# Side-chain swaps in an antibody Fv against a Methanosarcinales transcriptional regulator

The target is a transcriptional regulator from Methanosarcinales, possibly a single domain of it: MLSDLKIDKEVDLKGNICPYNFVLAKQALHELSKGDVLKLVVDDPLAVTEVPRGMEADGHKIMSVKQINKTDWEIVIQKKE

The starting Fv, numbered sequentially along each chain, is: VH: QVQLVQSGAEVKKPGSSVKVSCKASGGNFNTDGIIWVRQAPGQGLEWMGRIIHLFDFTNYAQKFQGRVTITADKSTTTAYMELSSLRSEDTAVYYCAREPSKNKAGSIADWGQGTLVTVSS VL: DIQMTQSPSTLSASVGDRVTITCRASQSGSKYRAWYQQKPGKAPKLLIYKASNLQSGVPSRFSGSGSGTEFTLTISSLQPDDFATYYCQQRDGYTVTFGQGTKLEIK

The predicted pose of the binder on its target:
């Protein structure tokens, strides 16, 4: 999980409240090929738990969840095979 | 300019059901939430649940789970709240209101005029 | 299971007074906090959203502040139109919770 991670798509979801974050993330992931990597930026604290939980329930892999400033988080997801 | 117009007052017997309509005009019916809040006479505001039509997403307050059903009809831009197994404590004014998806998220913006439901024997 | 307690329940004040209404939540951490004004026979009206943002058309004498479990509504100089009942509201997760209300009466 070092500097060589390839991001296939980035989506800025700041300003959205759940469940919009999860649904928009699913839509973005649907556009990708299996094994592709999606990076999200969110600013709703609920998304930090809801998005990873929902994506794992759908079989996707959560690569990382990290806070990138006082109000924002980054979530990296790999689409299932 | 969002407007929410609700159905008229109703008088119901205990044990029956009521279905209140909320017709939206203006705004973004698909993407914003429609939230239901009630207020018993002389009492405060009590959240009942929400629907977000675009995702067919519903969420109910725990105390109303099992008795409340919230639906929406996109073709008429109308939301509905049905409360079953009515009791006298359910006598209240029932409001629908718009719950914004963005900008003012977490607040309740435009309110309907309210619908008085009276439950009596 | 979030509890919201407003204080005071009733507040008597005169035109020109500065008044403060406090709301305490049983849990902290929500940034989604709002204040509403309600007059008899009418639906509530949004005053403040996201804790401190003034809704369009609301006079600047209204302000909101607070952090953690406590947040406040302040009216800097009370006007005759301001006598009403005020409700705080918080969204935490998907749950919407209102305070029990504060009736602001003319002294």

All structures and changes in binding described here are computed, not measured.

1. Under VH Ile52→Lys and VL Tyr32→Pro, predicted binding is far worse, and no reliable complex emerges. In the template, the best design so far, VH Ile52 rests against target Pro19 and Tyr20, while VL Tyr32 contacts target Ile17 and hydrogen-bonds to Asp44. A charge beside nonpolar rings or the loss of the tyrosine could each be responsible.

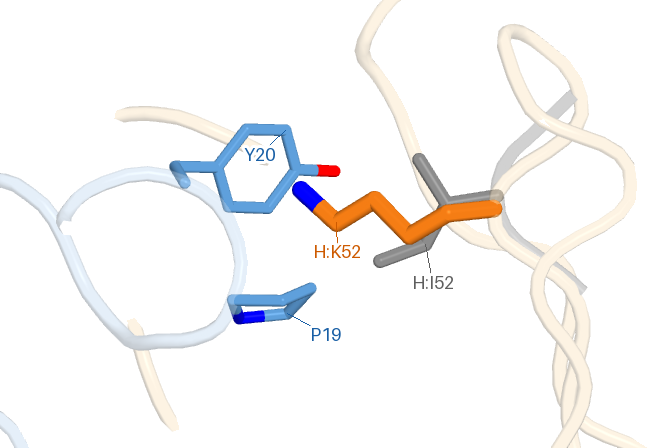
VH Ile52→Lys is laid onto the template's pose near target Pro19 and Tyr20, with the old side chain gray, the new one orange and target residues blue. Only one of the repeated predictions is pictured each time, with dashes for its possible hydrogen bonds; the description keeps to bonds found in a majority of the models.

2. The predicted effect of VH Ser101→Phe with VL Tyr94→Arg is strongly detrimental, again leaving the binding mode uncertain. VH Ser101 lies against target Tyr20, and VL Tyr94 covers target Cys18 and Leu46 while hydrogen-bonding to Glu50. Arginine could in principle pair with that glutamate, but it may replace the ring poorly, or the phenylalanine may be too bulky.

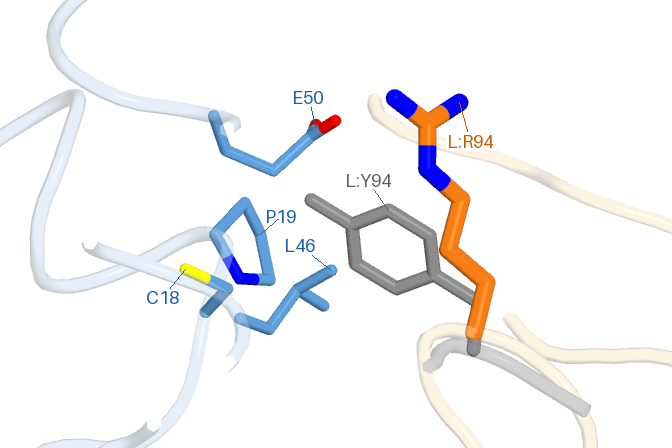
VL Tyr94→Arg is laid onto the template's pose near target Cys18, Pro19, Leu46 and Glu50.

3. Under VH Gly33→Leu and VH Phe57→Tyr, predicted affinity moves sharply downward, with no dependable pose. VH Gly33 grazes target Tyr20, and VH Phe57 leans on target Pro19. Leucine may need room that glycine leaves free, though the added hydroxyl could also be at fault.

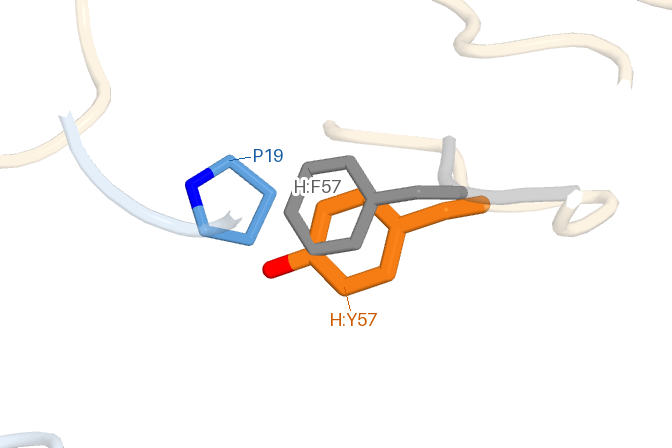
VH Phe57→Tyr is laid onto the template's pose near target Pro19.

4. Predicted binding strength for the VL Arg91→Tyr variant is far higher than for the template. Like arginine, this CDR-L3 tyrosine contacts target Ile17 and hydrogen-bonds to the Cys18 backbone, but it also packs against Cys18. An uncharged ring probably suits this largely nonpolar loop better. The Fv shifts: the backbone hydrogen bond to target Tyr20 passes from VH Thr31 to VH Gly33, and VH Ile52 trades target Pro19 for Val23. This variant becomes the template.

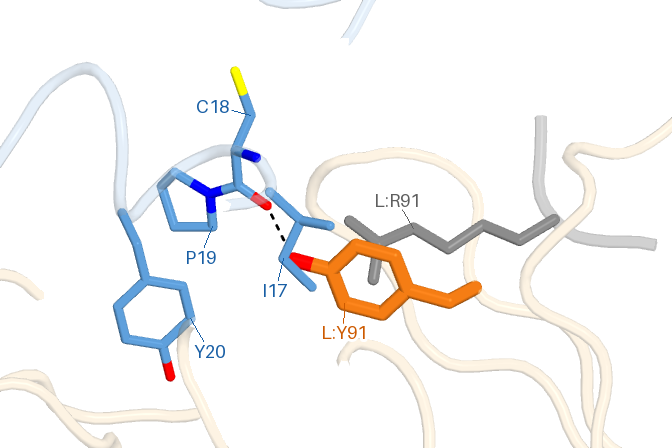
VL Arg91→Tyr is shown with target Ile17, Cys18, Pro19 and Tyr20.

5. Introducing VH Phe55→Tyr and VH Gly106→Ser greatly lowers predicted affinity. At VH 55, tyrosine keeps phenylalanine's contacts with target Lys26 and Gln27, loses His30 and hydrogen-bonds to the Lys26 backbone. At VH 106, serine gives up glycine's faint contact with target Ile17. Backbone hydrogen bonds from VH Ser101 to target Ile17 and from VL Tyr91 to target Cys18 also disappear, which may outweigh the new bond.

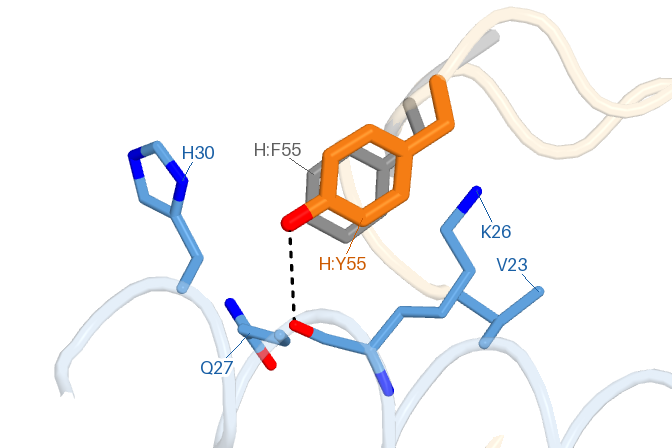
VH Phe55→Tyr is shown with target Val23, Lys26, Gln27 and His30.

6. VH Pro100→His appears to have essentially no effect on predicted binding. Proline only skims target Ile17 and Tyr20, and histidine skims only Ile17, so this CDR-H3 side chain probably contributes little directly. VH Glu99 loses a backbone hydrogen bond to target Tyr20 at no evident cost. The template keeps proline.

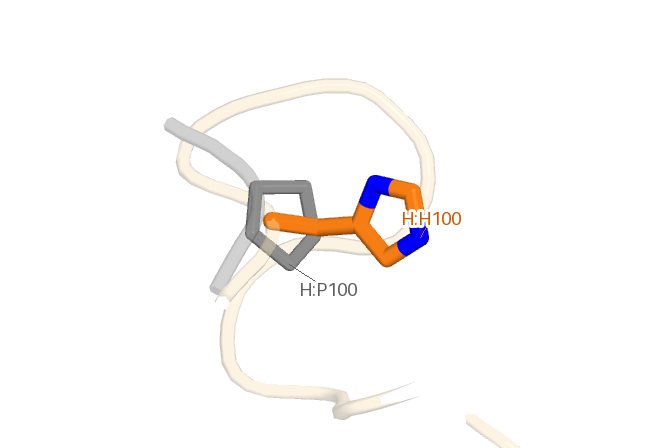
VH Pro100→His is shown, with no target residue close enough to be drawn.

7. Under VH Phe55→Ile and VH Ser101→Thr, predicted binding is better. VH 55 moves from target Lys26, Gln27 and His30 to the hydrophobic Phe22 and Val23. Threonine gives up serine's hydrogen bonds to target Asn16 and Ile17, stays against Tyr20 and adds Val23 and Leu24. VH Thr31 also gains target Val23 and Gln27. Compact branched side chains seem to fit the nonpolar face of this helix, although neither swap can be credited alone. Both enter the template.

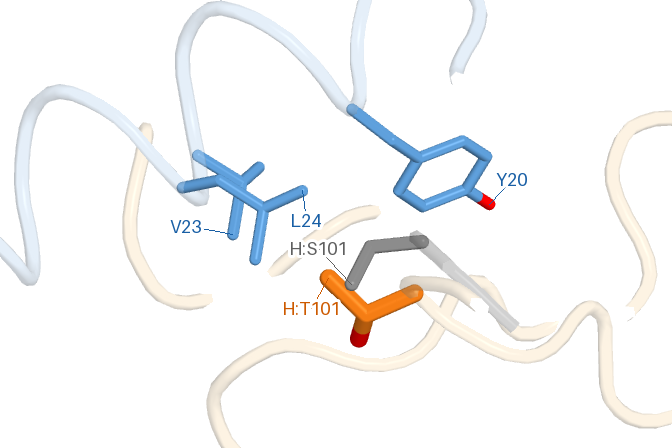
VH Ser101→Thr is shown with target Tyr20, Val23 and Leu24, the old binder laid onto the new pose.

8. The predicted effect of VH Phe57→Ser with VH Pro100→Lys is highly unfavorable. Neither new side chain holds a lasting contact, so VH 57 no longer covers target Pro19, and VH Thr101 slips off target Val23 and Leu24. Losing the ring is a plausible cause. Lysine may also disturb CDR-H3, even though histidine is tolerated there.

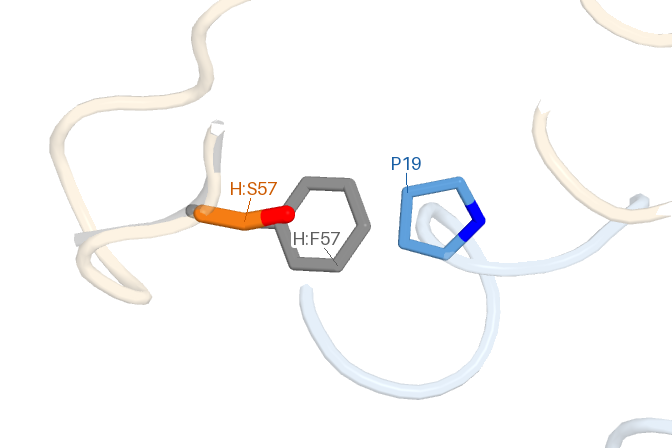
VH Phe57→Ser is shown with target Pro19.

9. Under VH Thr31→Asn and VH Thr101→Tyr, modelled affinity moves steeply downward. VH 31 exchanges its packing against target Val23 and Gln27 for a backbone hydrogen bond to Tyr20. VH Tyr101 retains target Tyr20 but loses Val23 and Leu24. The Fv shifts, and VH Glu99 lets go of target Tyr20. The threonines probably fit the helix more closely than this pair does.

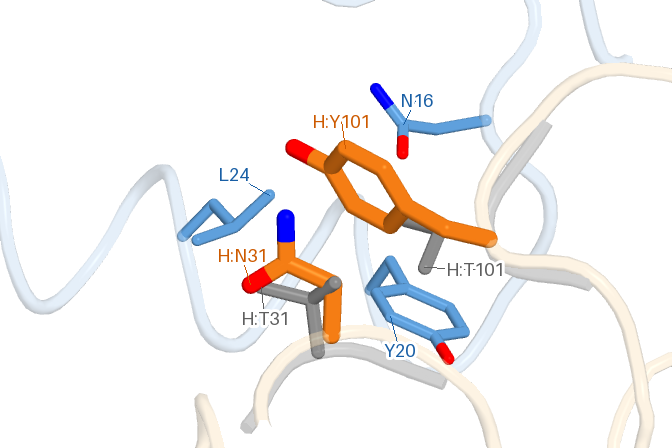
VH Thr101→Tyr and VH Thr31→Asn are shown with target Asn16, Tyr20 and Leu24, the old binder laid onto the new pose.

10. Predicted binding strength for the VH Phe57→Trp variant is lower than for the template. Both rings rest against target Pro19, so the contacts do not explain the decline. The larger indole reaches no new partner and may simply fit less well.

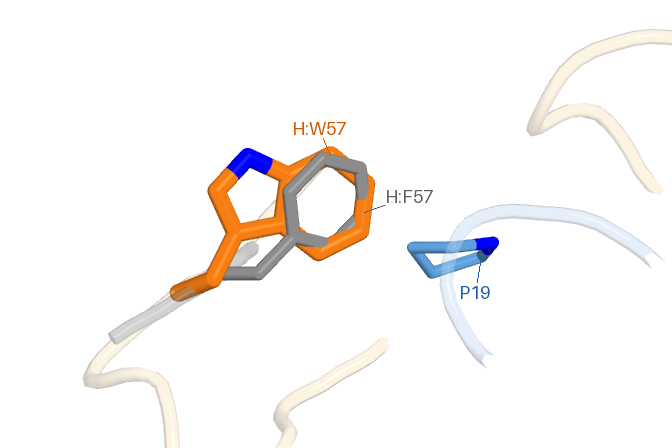
VH Phe57→Trp is shown with target Pro19.

11. Introducing VH Gly106→Met and VL Tyr32→His markedly lowers expected affinity. Methionine reaches target Asn16 and Ile17, where glycine only brushes Ile17, and histidine keeps tyrosine's contact with Ile17. However, VH Ala105 loses its hold on that residue. The methionine may displace its neighbor, or the smaller, more polar VL ring may cover the isoleucine less well.

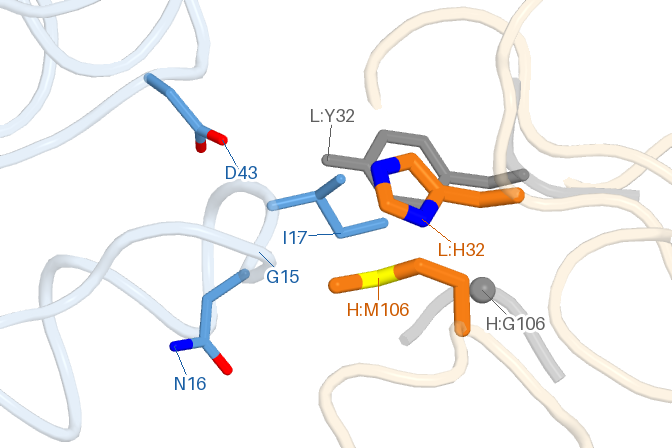
VL Tyr32→His and VH Gly106→Met are shown with target Gly15, Asn16, Ile17 and Asp43.

12. VL Gly93→Asp with VL Tyr94→Phe appears, in the prediction, to impair binding severely. Aspartate loses glycine's marginal contact with target Leu46. Phenylalanine stays against target Cys18 and Pro19 and adds Leu46, but lacks the hydroxyl that bonds to Glu50. That missing bond may matter, as may a negative charge brought near an acidic part of the target.

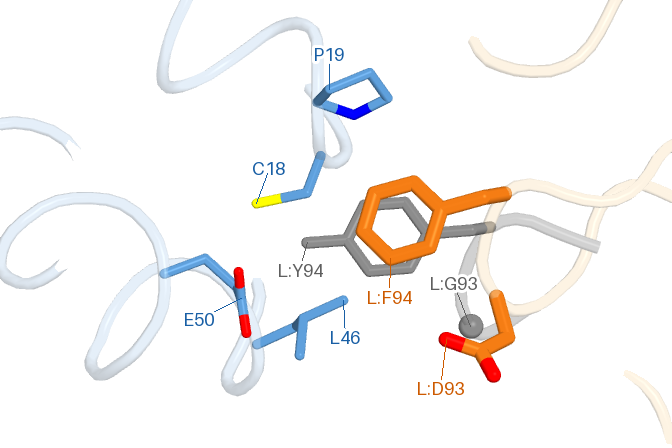
VL Tyr94→Phe and VL Gly93→Asp are shown with target Cys18, Pro19, Leu46 and Glu50.

13. Under VH Gly106→Tyr and VL Tyr32→Ile, predicted binding is much worse. The new tyrosine hydrogen-bonds to target Asn16 and contacts Ile17 and Tyr20, while VL 32 still meets target Ile17. As in round 11, VH Ala105 comes away from that residue. Added contacts need not mean a better fit, although both rounds also remove VL Tyr32, so the cause remains open.

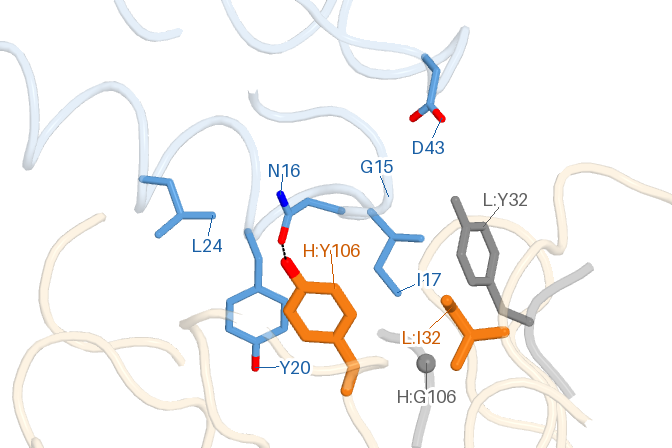
VH Gly106→Tyr and VL Tyr32→Ile are shown with target Gly15, Asn16, Ile17, Tyr20, Leu24 and Asp43.

14. The predicted effect of VL Gly93→Ser with VL Tyr94→His is favorable. Serine, like glycine, makes only glancing contact with target Leu46. Histidine preserves tyrosine's packing against target Cys18 and Pro19 and its hydrogen bond to Glu50. Comparison with round 12 suggests that a ring able to donate this bond suits the site, but the nearly unchanged contacts do not explain the gain. Both swaps join the template.

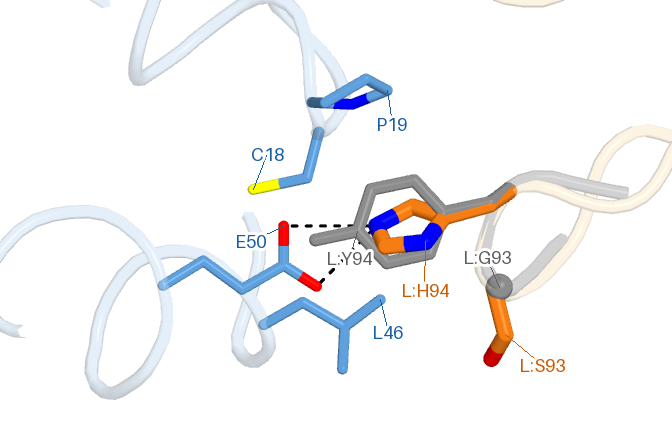
VL Tyr94→His and VL Gly93→Ser are shown with target Cys18, Pro19, Leu46 and Glu50.

15. Under VH Glu99→Lys and VH Thr101→Ile, predicted affinity moves far downward, and no trustworthy pose is found. In the template, VH Glu99 lies against target Tyr20 and hydrogen-bonds to it, while VH Thr101 meets target Tyr20, Val23 and Leu24. Reversing the charge probably disrupts that bond, and isoleucine may crowd the helix.

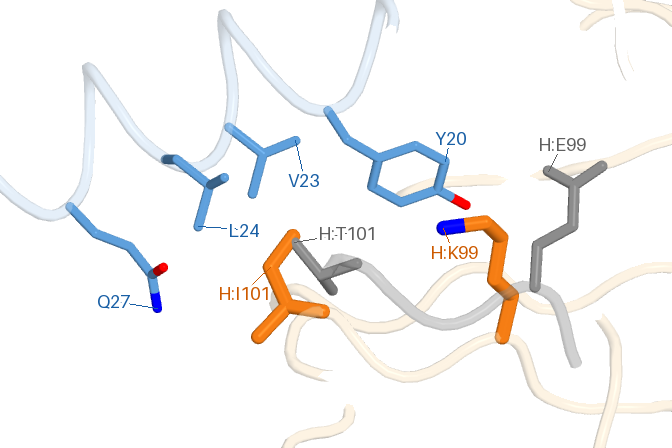
VH Thr101→Ile and VH Glu99→Lys are shown with target Tyr20, Val23, Leu24 and Gln27.

The best design is the template from round 14, which carries VH Phe55→Ile, VH Ser101→Thr, VL Arg91→Tyr, VL Gly93→Ser and VL Tyr94→His. It is predicted to bind far better than the starting Fv, through a confidently modelled interface.

Its sequence is: VH: QVQLVQSGAEVKKPGSSVKVSCKASGGNFNTDGIIWVRQAPGQGLEWMGRIIHLIDFTNYAQKFQGRVTITADKSTTTAYMELSSLRSEDTAVYYCAREPTKNKAGSIADWGQGTLVTVSS VL: DIQMTQSPSTLSASVGDRVTITCRASQSGSKYRAWYQQKPGKAPKLLIYKASNLQSGVPSRFSGSGSGTEFTLTISSLQPDDFATYYCQQYDSHTVTFGQGTKLEIK

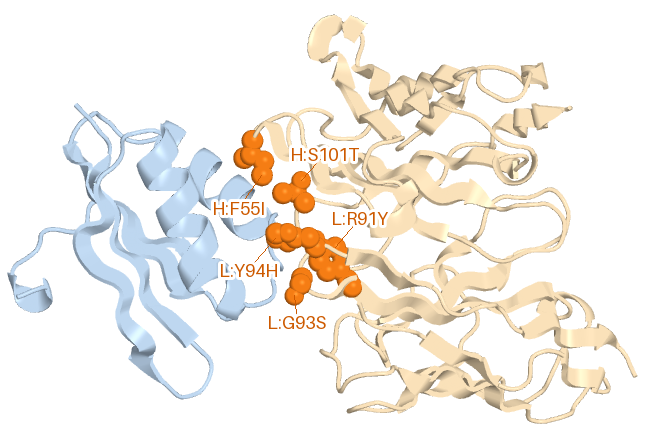
The final complex has the target in pale blue, the binder in pale orange and the side chains that differ from the start as orange spheres.

The predictions favor a binder that covers the target's Ile17–Pro19 loop with rings. VL Tyr91, the clearest individual gain, packs against Ile17 and bonds to the Cys18 backbone. VL Tyr32 and VH Ala105 also meet Ile17, VH Phe57 rests on Pro19, and VL His94 covers Cys18 and Pro19 while bonding to Glu50. On the adjoining target helix, they favor compact branched side chains at VH 31, 52, 55 and 101 against Tyr20, Phe22, Val23 and Leu24, with VH Glu99 and the VH Gly33 backbone hydrogen-bonding to Tyr20.

They disfavor tryptophan at VH 57. Less certainly, because these swaps come in pairs, they disfavor enlarging VH Gly33 or Gly106, exceeding threonine's size at VH 101, placing lysine at VH 52 or 99, replacing VH Phe57 or VL Tyr32, and giving up the hydrogen bond to target Glu50.